Single changes to a minibinder against a Mesotoga DUF2442 domain-containing protein

Target sequence: MIRIAQAVAAEGLKLKLTFENGVSGTVDFSELATSPLFGPLKNDEFFESVSIVRDGRALAWAEELEICADSLFLRITGKKAEDIFPKTKAAL

Starting binder sequence: GGNLWVFRLKKPAKNEKEIEQILKDLKDFVESRAPVEEFIRKVDGNKIQLIFYLEDGDIVVINIKLKRNSDGSFTVFIKMDIIPAQ

In silico complex, binder last:
Amino acid sequence: MIRIAQAVAAEGLKLKLTFENGVSGTVDFSELATSPLFGPLKNDEFFESVSIVRDGRALAWAEELEICADSLFLRITGKKAEDIFPKTKAAL
Amino acid sequence: GGNLWVFRLKKPAKNEKEIEQILKDLKDFVESRAPVEEFIRKVDGNKIQLIFYLEDGDIVVINIKLKRNSDGSFTVFIKMDIIPAQ
């Protein structure tokens, strides 16, 4: 079971994550934050409020959002979830 | 395919109108990122599926699960996936 050991907010809506198995990496939330649904992530104080919850099984921001550790792990380990639209992103 | 994002909205949706706004925001998010050829919305009980057939042949699938809380509000779980054209 994948568990997050450390989560540190960095500039540019990025989180630096370390998992208990020693894997580490950076996740970029800037594209997600363009949706009004996730818009609070653009606020630095809100973004920096990130905490590890459920004994490392998730990250949470305040009372708004919780993201599963497995999703973050898959994204960091280079599985096919790094870009929502891998070929159409550049069309913007 | 692979999971793009898996998350839970900690603030419950109070009613159907708030659920519809969440669905609209998700639809707008996908459509702002890619030219969409066809969009299908499916509802099956507490599960909602948004399917986007992109012009490049990729398919984006957003699965939404609603868990009804004792006060009548809904906890919302969202899973976004992409199925690449092959």

The target is a DUF2442 domain-containing protein from Mesotoga, or possibly one domain of it. The first strand of the 86-residue binder pairs with the target strand running from Glu64 to Cys68. On one side, the binder's first helix lies against target residues Glu31 to Leu37, and on the other its N-terminal loop reaches target Arg75. All structures and outcomes here are computed by a model, and none has been tested experimentally. Each trial makes one change to the baseline, the best design up to that point.

The first trial changes isoleucine 82 to threonine, in the binder's fifth strand, and the result is expected to be a much stronger binder. Neither side chain makes lasting contact with the target. Elsewhere, binder Leu4 now packs against target Ser71, and binder Val6 against target Leu92. Threonine keeps the branched shape that suits a strand while being smaller and more polar, so it may act indirectly through the way the binder sits, but the contacts do not settle the cause. This design becomes the baseline.

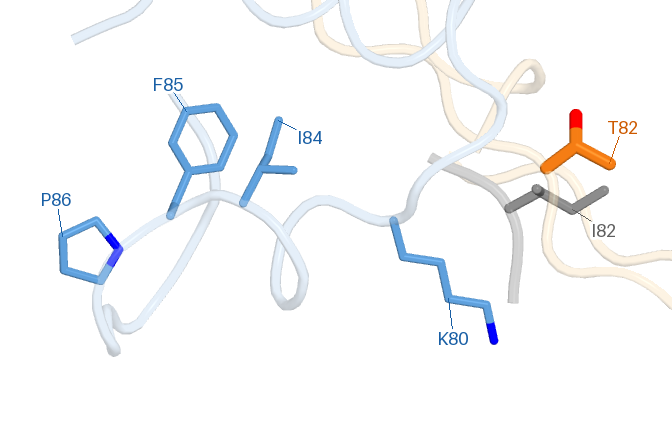
Binder isoleucine 82 to threonine, with the old side chain in gray, the new one in orange, and target Lys80, Ile84, Phe85 and Pro86 in blue. Only one of the repeated predictions is pictured each time, with dashes for its possible hydrogen bonds; a bond that most other predictions lack is treated as absent in the text.

Changing phenylalanine 7 to tyrosine, in the first strand, is predicted to weaken binding greatly. The phenylalanine sits in a hydrophobic patch formed by target Leu32, Phe38, Leu65 and Ile67. With tyrosine, the model finds no reliable placement for the binder, so the new contacts cannot be described. A reasonable inference is that the patch has neither room nor a hydrogen-bonding partner for the added hydroxyl. Phe7 stays.

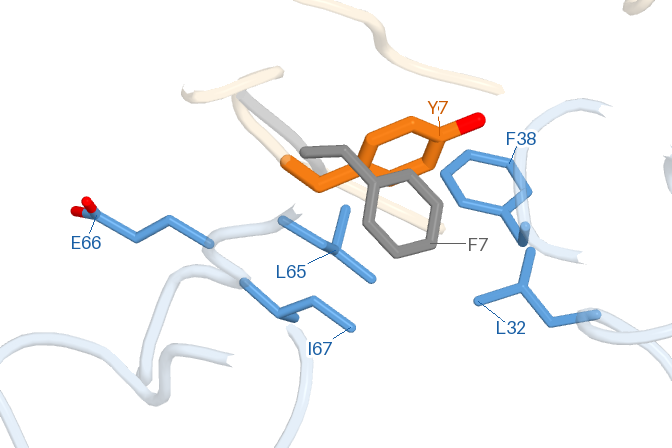
Binder phenylalanine 7 to tyrosine, with target Leu32, Phe38, Leu65, Glu66 and Ile67.

With glycine 2 to asparagine, in the N-terminal loop, the modelled interaction is essentially unchanged. The glycine backbone donates or accepts a hydrogen bond with target Arg75, whereas the asparagine only grazes target Leu74, Arg75, Gly78 and Lys79. Binder Val6 also loses its packing against target Leu92. Neither lost contact appears to count for much, and the baseline is kept.

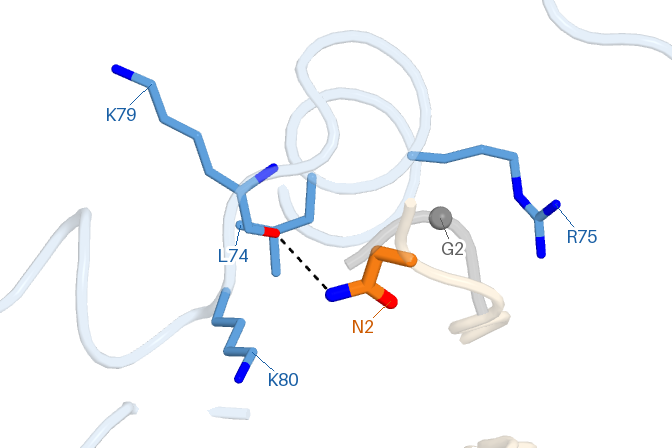
Binder glycine 2 to asparagine, with target Leu74, Arg75, Lys79 and Lys80.

At the next loop position, asparagine 3 to aspartate leaves predicted binding about where it was. The asparagine only brushes target Arg75, and the aspartate forms a salt bridge with it, while the backbone hydrogen bond from binder Gly2 to that arginine disappears. One contact may simply replace the other, or a charge pair on a loop end may be worth little. The change is not adopted.

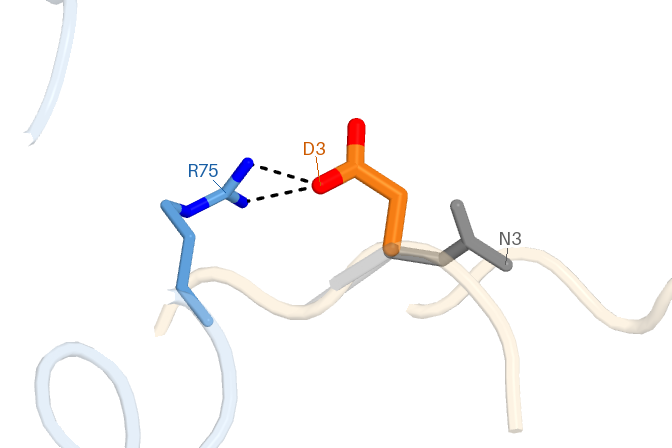
Binder asparagine 3 to aspartate, with target Arg75.

Asparagine 3 to lysine also makes no real difference to the modelled interaction. Like the asparagine, the lysine makes only glancing contact with target Arg75, and binder Val6 comes away from target Leu92. Because neutral, negative and positive side chains fare alike, charge at this position seems unimportant. Asn3 remains.

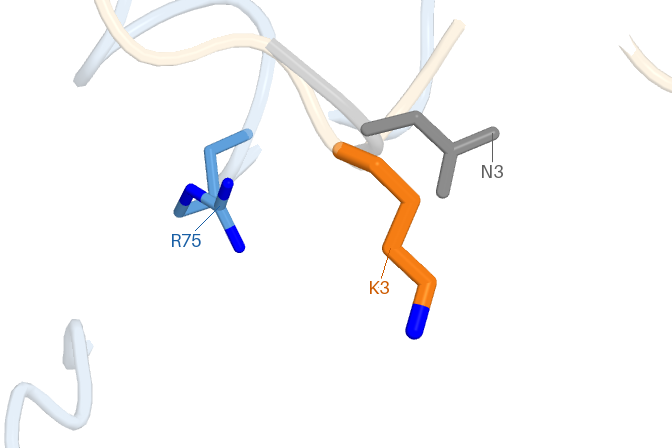
Binder asparagine 3 to lysine, with target Arg75.

In the first helix, aspartate 25 to isoleucine gives what is expected to be a far weaker binder. The aspartate rests against target Leu37, and the isoleucine packs against both Leu37 and Pro36. Binder Leu9 gains contact with Leu37 as binder Ile22 loses it, and the backbone of binder Asn3 gains a hydrogen bond to target Arg75. The extra hydrophobic contact does not account for the outcome. Possibly a side chain that branches next to the backbone disturbs how the helix meets this target loop. The baseline stands.

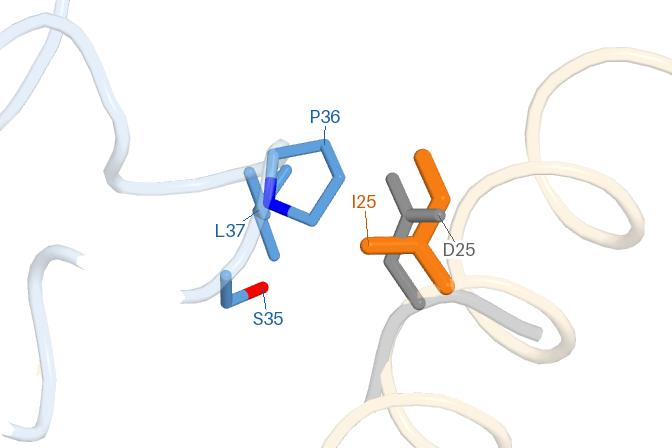
Binder aspartate 25 to isoleucine, with target Ser35, Pro36 and Leu37.

When the change is aspartate 25 to glutamate, the modelled interaction gets weaker. Glutamate keeps the negative charge and still packs against target Leu37, but binder Trp5, some distance away, loses contact with target Ile67. Charge alone is evidently not enough, and the longer side chain may nudge the binder out of position. The change is set aside.

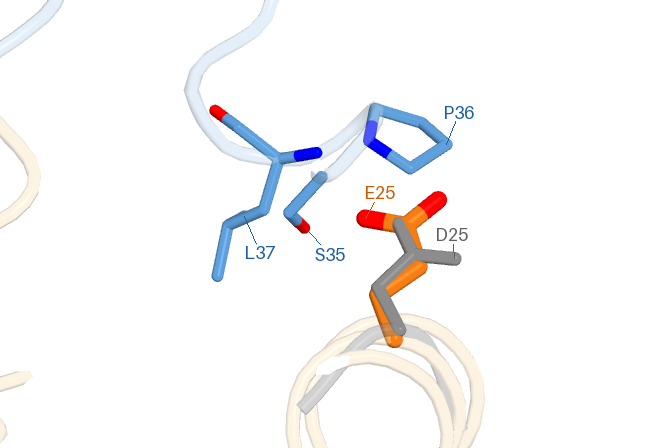
Binder aspartate 25 to glutamate, with target Ser35, Pro36 and Leu37.

Aspartate 25 to asparagine is predicted to weaken binding as well. Asparagine is close to aspartate in size but uncharged, and it only skims target Ser35, Pro36 and Leu37. The salt bridge between binder Arg33 and target Glu31, further along the helix, is also lost. Taken together, the substitutions suggest that position 25 benefits from being both short and acidic, although no charged partner on the target explains why. Asp25 is retained.

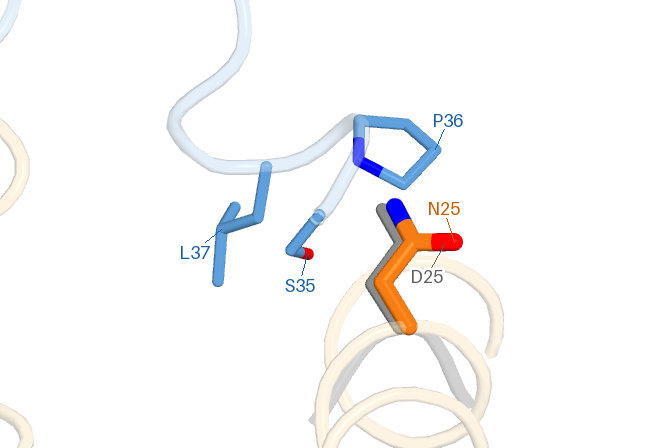
Binder aspartate 25 to asparagine, with target Ser35, Pro36 and Leu37.

Back in the N-terminal loop, leucine 4 to tyrosine is expected to make a weaker binder. The leucine packs against target Ser71 while its backbone hydrogen-bonds to target Arg75. The tyrosine keeps the Ser71 contact and reaches target Leu74, but the hydrogen bond is gone. A ring may fit awkwardly against this target helix, despite touching more of it. Leu4 stays.

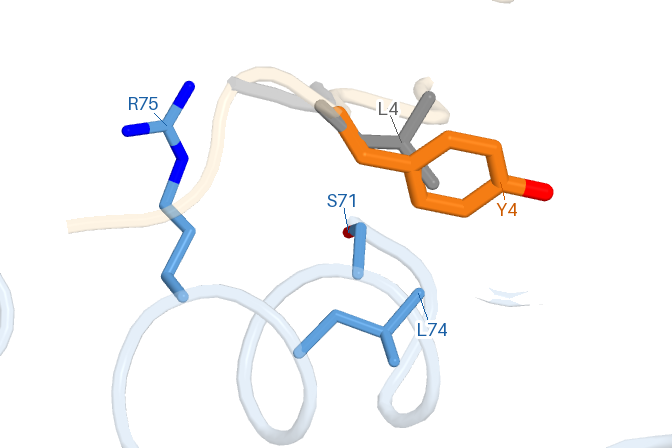
Binder leucine 4 to tyrosine, with target Ser71, Leu74 and Arg75.

The modelled interaction weakens with glycine 1 to tyrosine. The terminal glycine lightly touches target Leu74, Arg75, Gly78 and Lys79, and the tyrosine retains only a faint contact with Lys79. The large ring thus finds nothing to pack against, though such marginal contacts say little about the cause of the decline. The baseline is unchanged.

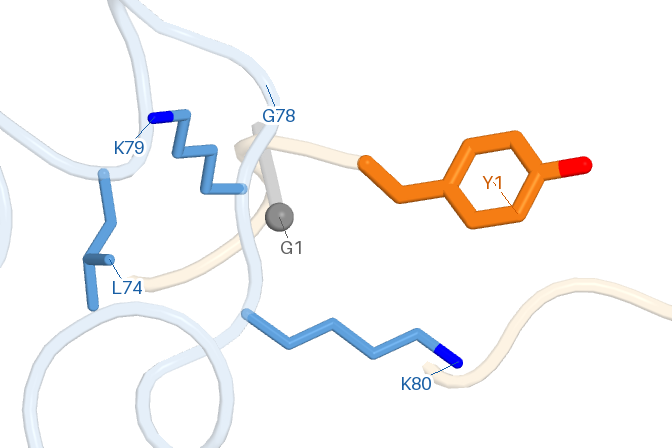
Binder glycine 1 to tyrosine, with target Leu74, Gly78, Lys79 and Lys80.

Lysine 79 to glutamate, in the binder's fifth strand, has no appreciable effect on predicted binding. The lysine just grazes target Ala90 and Ala91, and the glutamate has no persistent contact. The backbone of binder Asn3 picks up a hydrogen bond to target Arg75, and binder Val6 loses target Leu92. Tolerance of a charge reversal fits a position at the margin of the interface. The change is not carried forward.

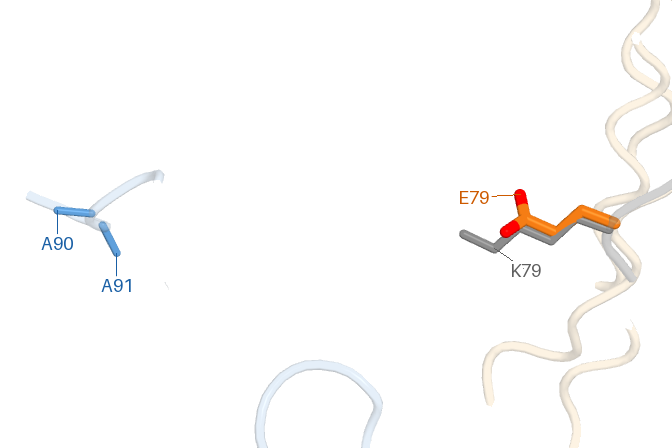
Binder lysine 79 to glutamate, with target Ala90 and Ala91.

For tryptophan 5 to leucine, just before the first strand, the modelled interaction gets much weaker. The tryptophan lies against target Val27, Phe29, Leu32, Ile67 and Arg75, and the leucine keeps only Arg75. Binder Gly2 and Leu4 lose their backbone hydrogen bonds to Arg75, and Leu4 leaves target Ser71. One reading is that leucine gives up the ring's hydrophobic packing and loosens the loop with nothing gained in exchange. The baseline is kept.

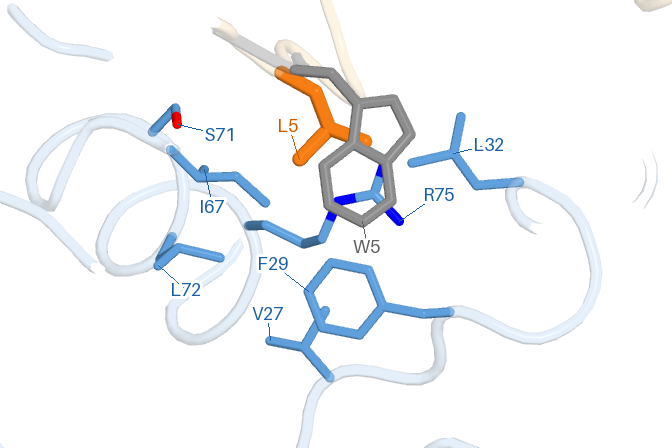
Binder tryptophan 5 to leucine, with target Val27, Phe29, Leu32, Ile67, Ser71, Leu72 and Arg75.

Leucine 26 to isoleucine, in the first helix, is predicted to weaken binding sharply. Both isomers pack against target Leu37, but the neighbouring binder Asp25 loses its contact with that residue, while binder Met80 gains one with target Phe38. Since size and hydrophobicity hardly differ, shape is the likely cause: isoleucine branches nearer the backbone and may alter how the helix seats on Leu37. Leu26 remains.

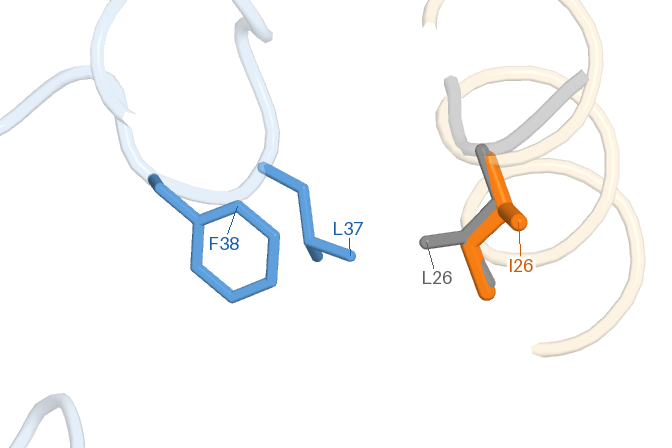
Binder leucine 26 to isoleucine, with target Leu37 and Phe38.

With arginine 33 to glutamate, further along that helix, the design is expected to be a weaker binder. The arginine's salt bridge with target Glu31 gives way to a close approach of negative charges, and binder Val6 loses contact with target Leu92. Replacing attraction with repulsion is the simplest explanation, and Arg33 is kept.

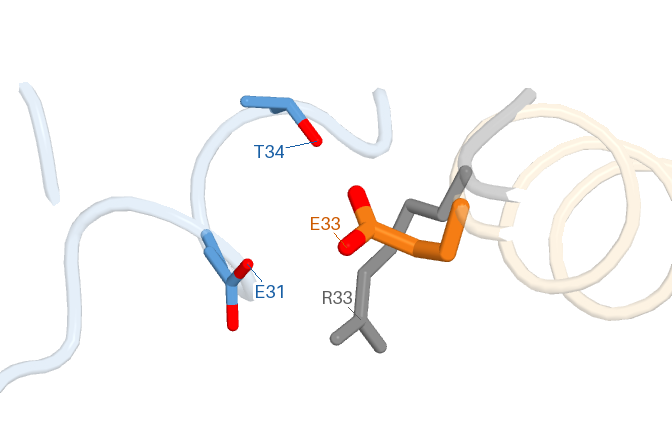
Binder arginine 33 to glutamate, with target Glu31 and Thr34.

Leucine 4 to isoleucine leaves the modelled interaction much as it is. The isoleucine no longer packs against target Ser71, but its backbone still hydrogen-bonds to target Arg75. The Ser71 contact therefore looks dispensable, and this loop accepts an isomer swap that helix position 26 does not. With no gain, the baseline stands.

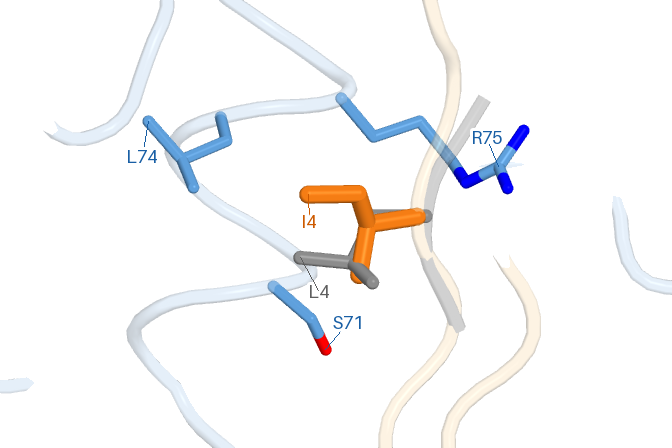
Binder leucine 4 to isoleucine, with target Ser71, Leu74 and Arg75.

Changing leucine 4 to histidine is predicted to weaken binding. The histidine preserves both the packing on target Ser71 and the backbone hydrogen bond to Arg75, and it adds contact with target Leu74. Binder Met80 also reaches target Phe38. Since histidine keeps the hydrogen bond that tyrosine loses, that bond cannot explain both declines. Their shared feature, a polar aromatic side chain against Leu74, is the more plausible cause. The change is dropped.

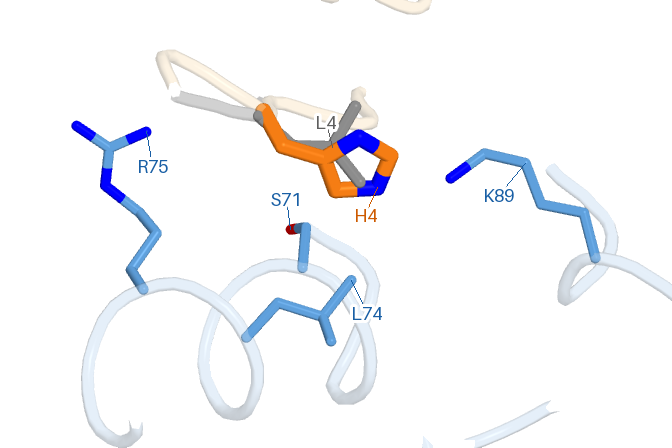
Binder leucine 4 to histidine, with target Ser71, Leu74, Arg75 and Lys89.

With tryptophan 5 to proline, the modelled interaction gets much stronger. The proline gives up all of the tryptophan's packing and only brushes target Ser71. Binder Gly2 and Leu4 lose their hydrogen bonds to target Arg75, and Leu4 loses Ser71, much as with leucine at position 5. Here, however, the binder shifts on the target: binder Leu9 packs against target Leu37 and Leu65, and binder Lys11 hydrogen-bonds to the backbone of Leu37. The loop contacts are therefore not essential. Proline may restrict the backbone at the entrance to the strand and favor a placement that leucine does not. This design becomes the baseline.

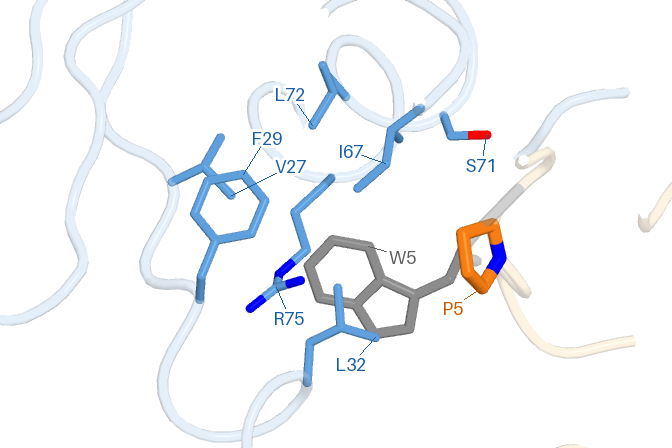
Binder tryptophan 5 to proline, with target Val27, Phe29, Leu32, Ile67, Ser71, Leu72 and Arg75.

The best design overall combines isoleucine 82 to threonine with tryptophan 5 to proline. It is expected to be a much stronger binder than the starting design, and its interface is modelled with confidence.

Final binder sequence: GGNLPVFRLKKPAKNEKEIEQILKDLKDFVESRAPVEEFIRKVDGNKIQLIFYLEDGDIVVINIKLKRNSDGSFTVFIKMDTIPAQ

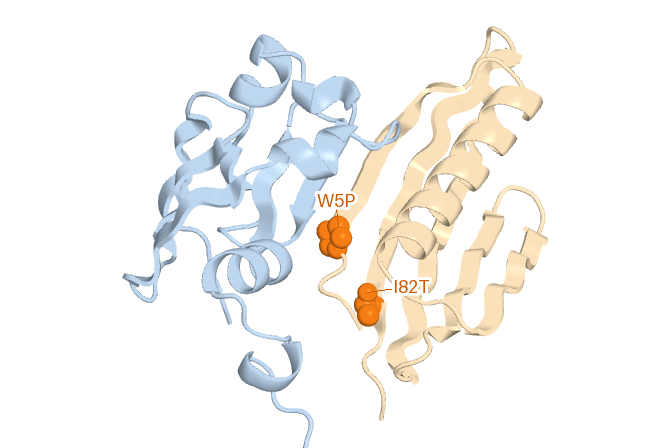
The whole final complex, with the target in pale blue, the binder in pale orange, and the side chains that differ from the start as orange spheres.

For this target, the predictions favor a binder that pairs a strand with the target's own and covers the adjoining hydrophobic patch. The backbones of binder Val6, Arg8 and Lys10 hydrogen-bond to target Cys68, Glu66 and Glu64, respectively, although Arg8 also lies near the like-charged target Arg54, a pairing left untested. Between them sit nonpolar side chains, with Phe7 on target Phe38 and Ile67, and Leu9 on target Leu37 and Leu65. Target Leu37 is also met by binder Lys11, Asp25, Leu26 and Phe29, the last of which extends over target Leu32, Ser35 and Phe38. In the helix, the predictions favor a short acidic residue at 25, leucine at 26, and a positive charge at 33 facing target Glu31. They also favor proline at 5 and threonine at 82, both of which probably act indirectly. They disfavor a hydroxyl on the ring at 7, isoleucine at 25 or 26, glutamate or asparagine at 25, an acid at 33, leucine at 5, and the aromatic side chains tried at 1 and 4. The changes tried at binder positions 2, 3 and 79 make little predicted difference.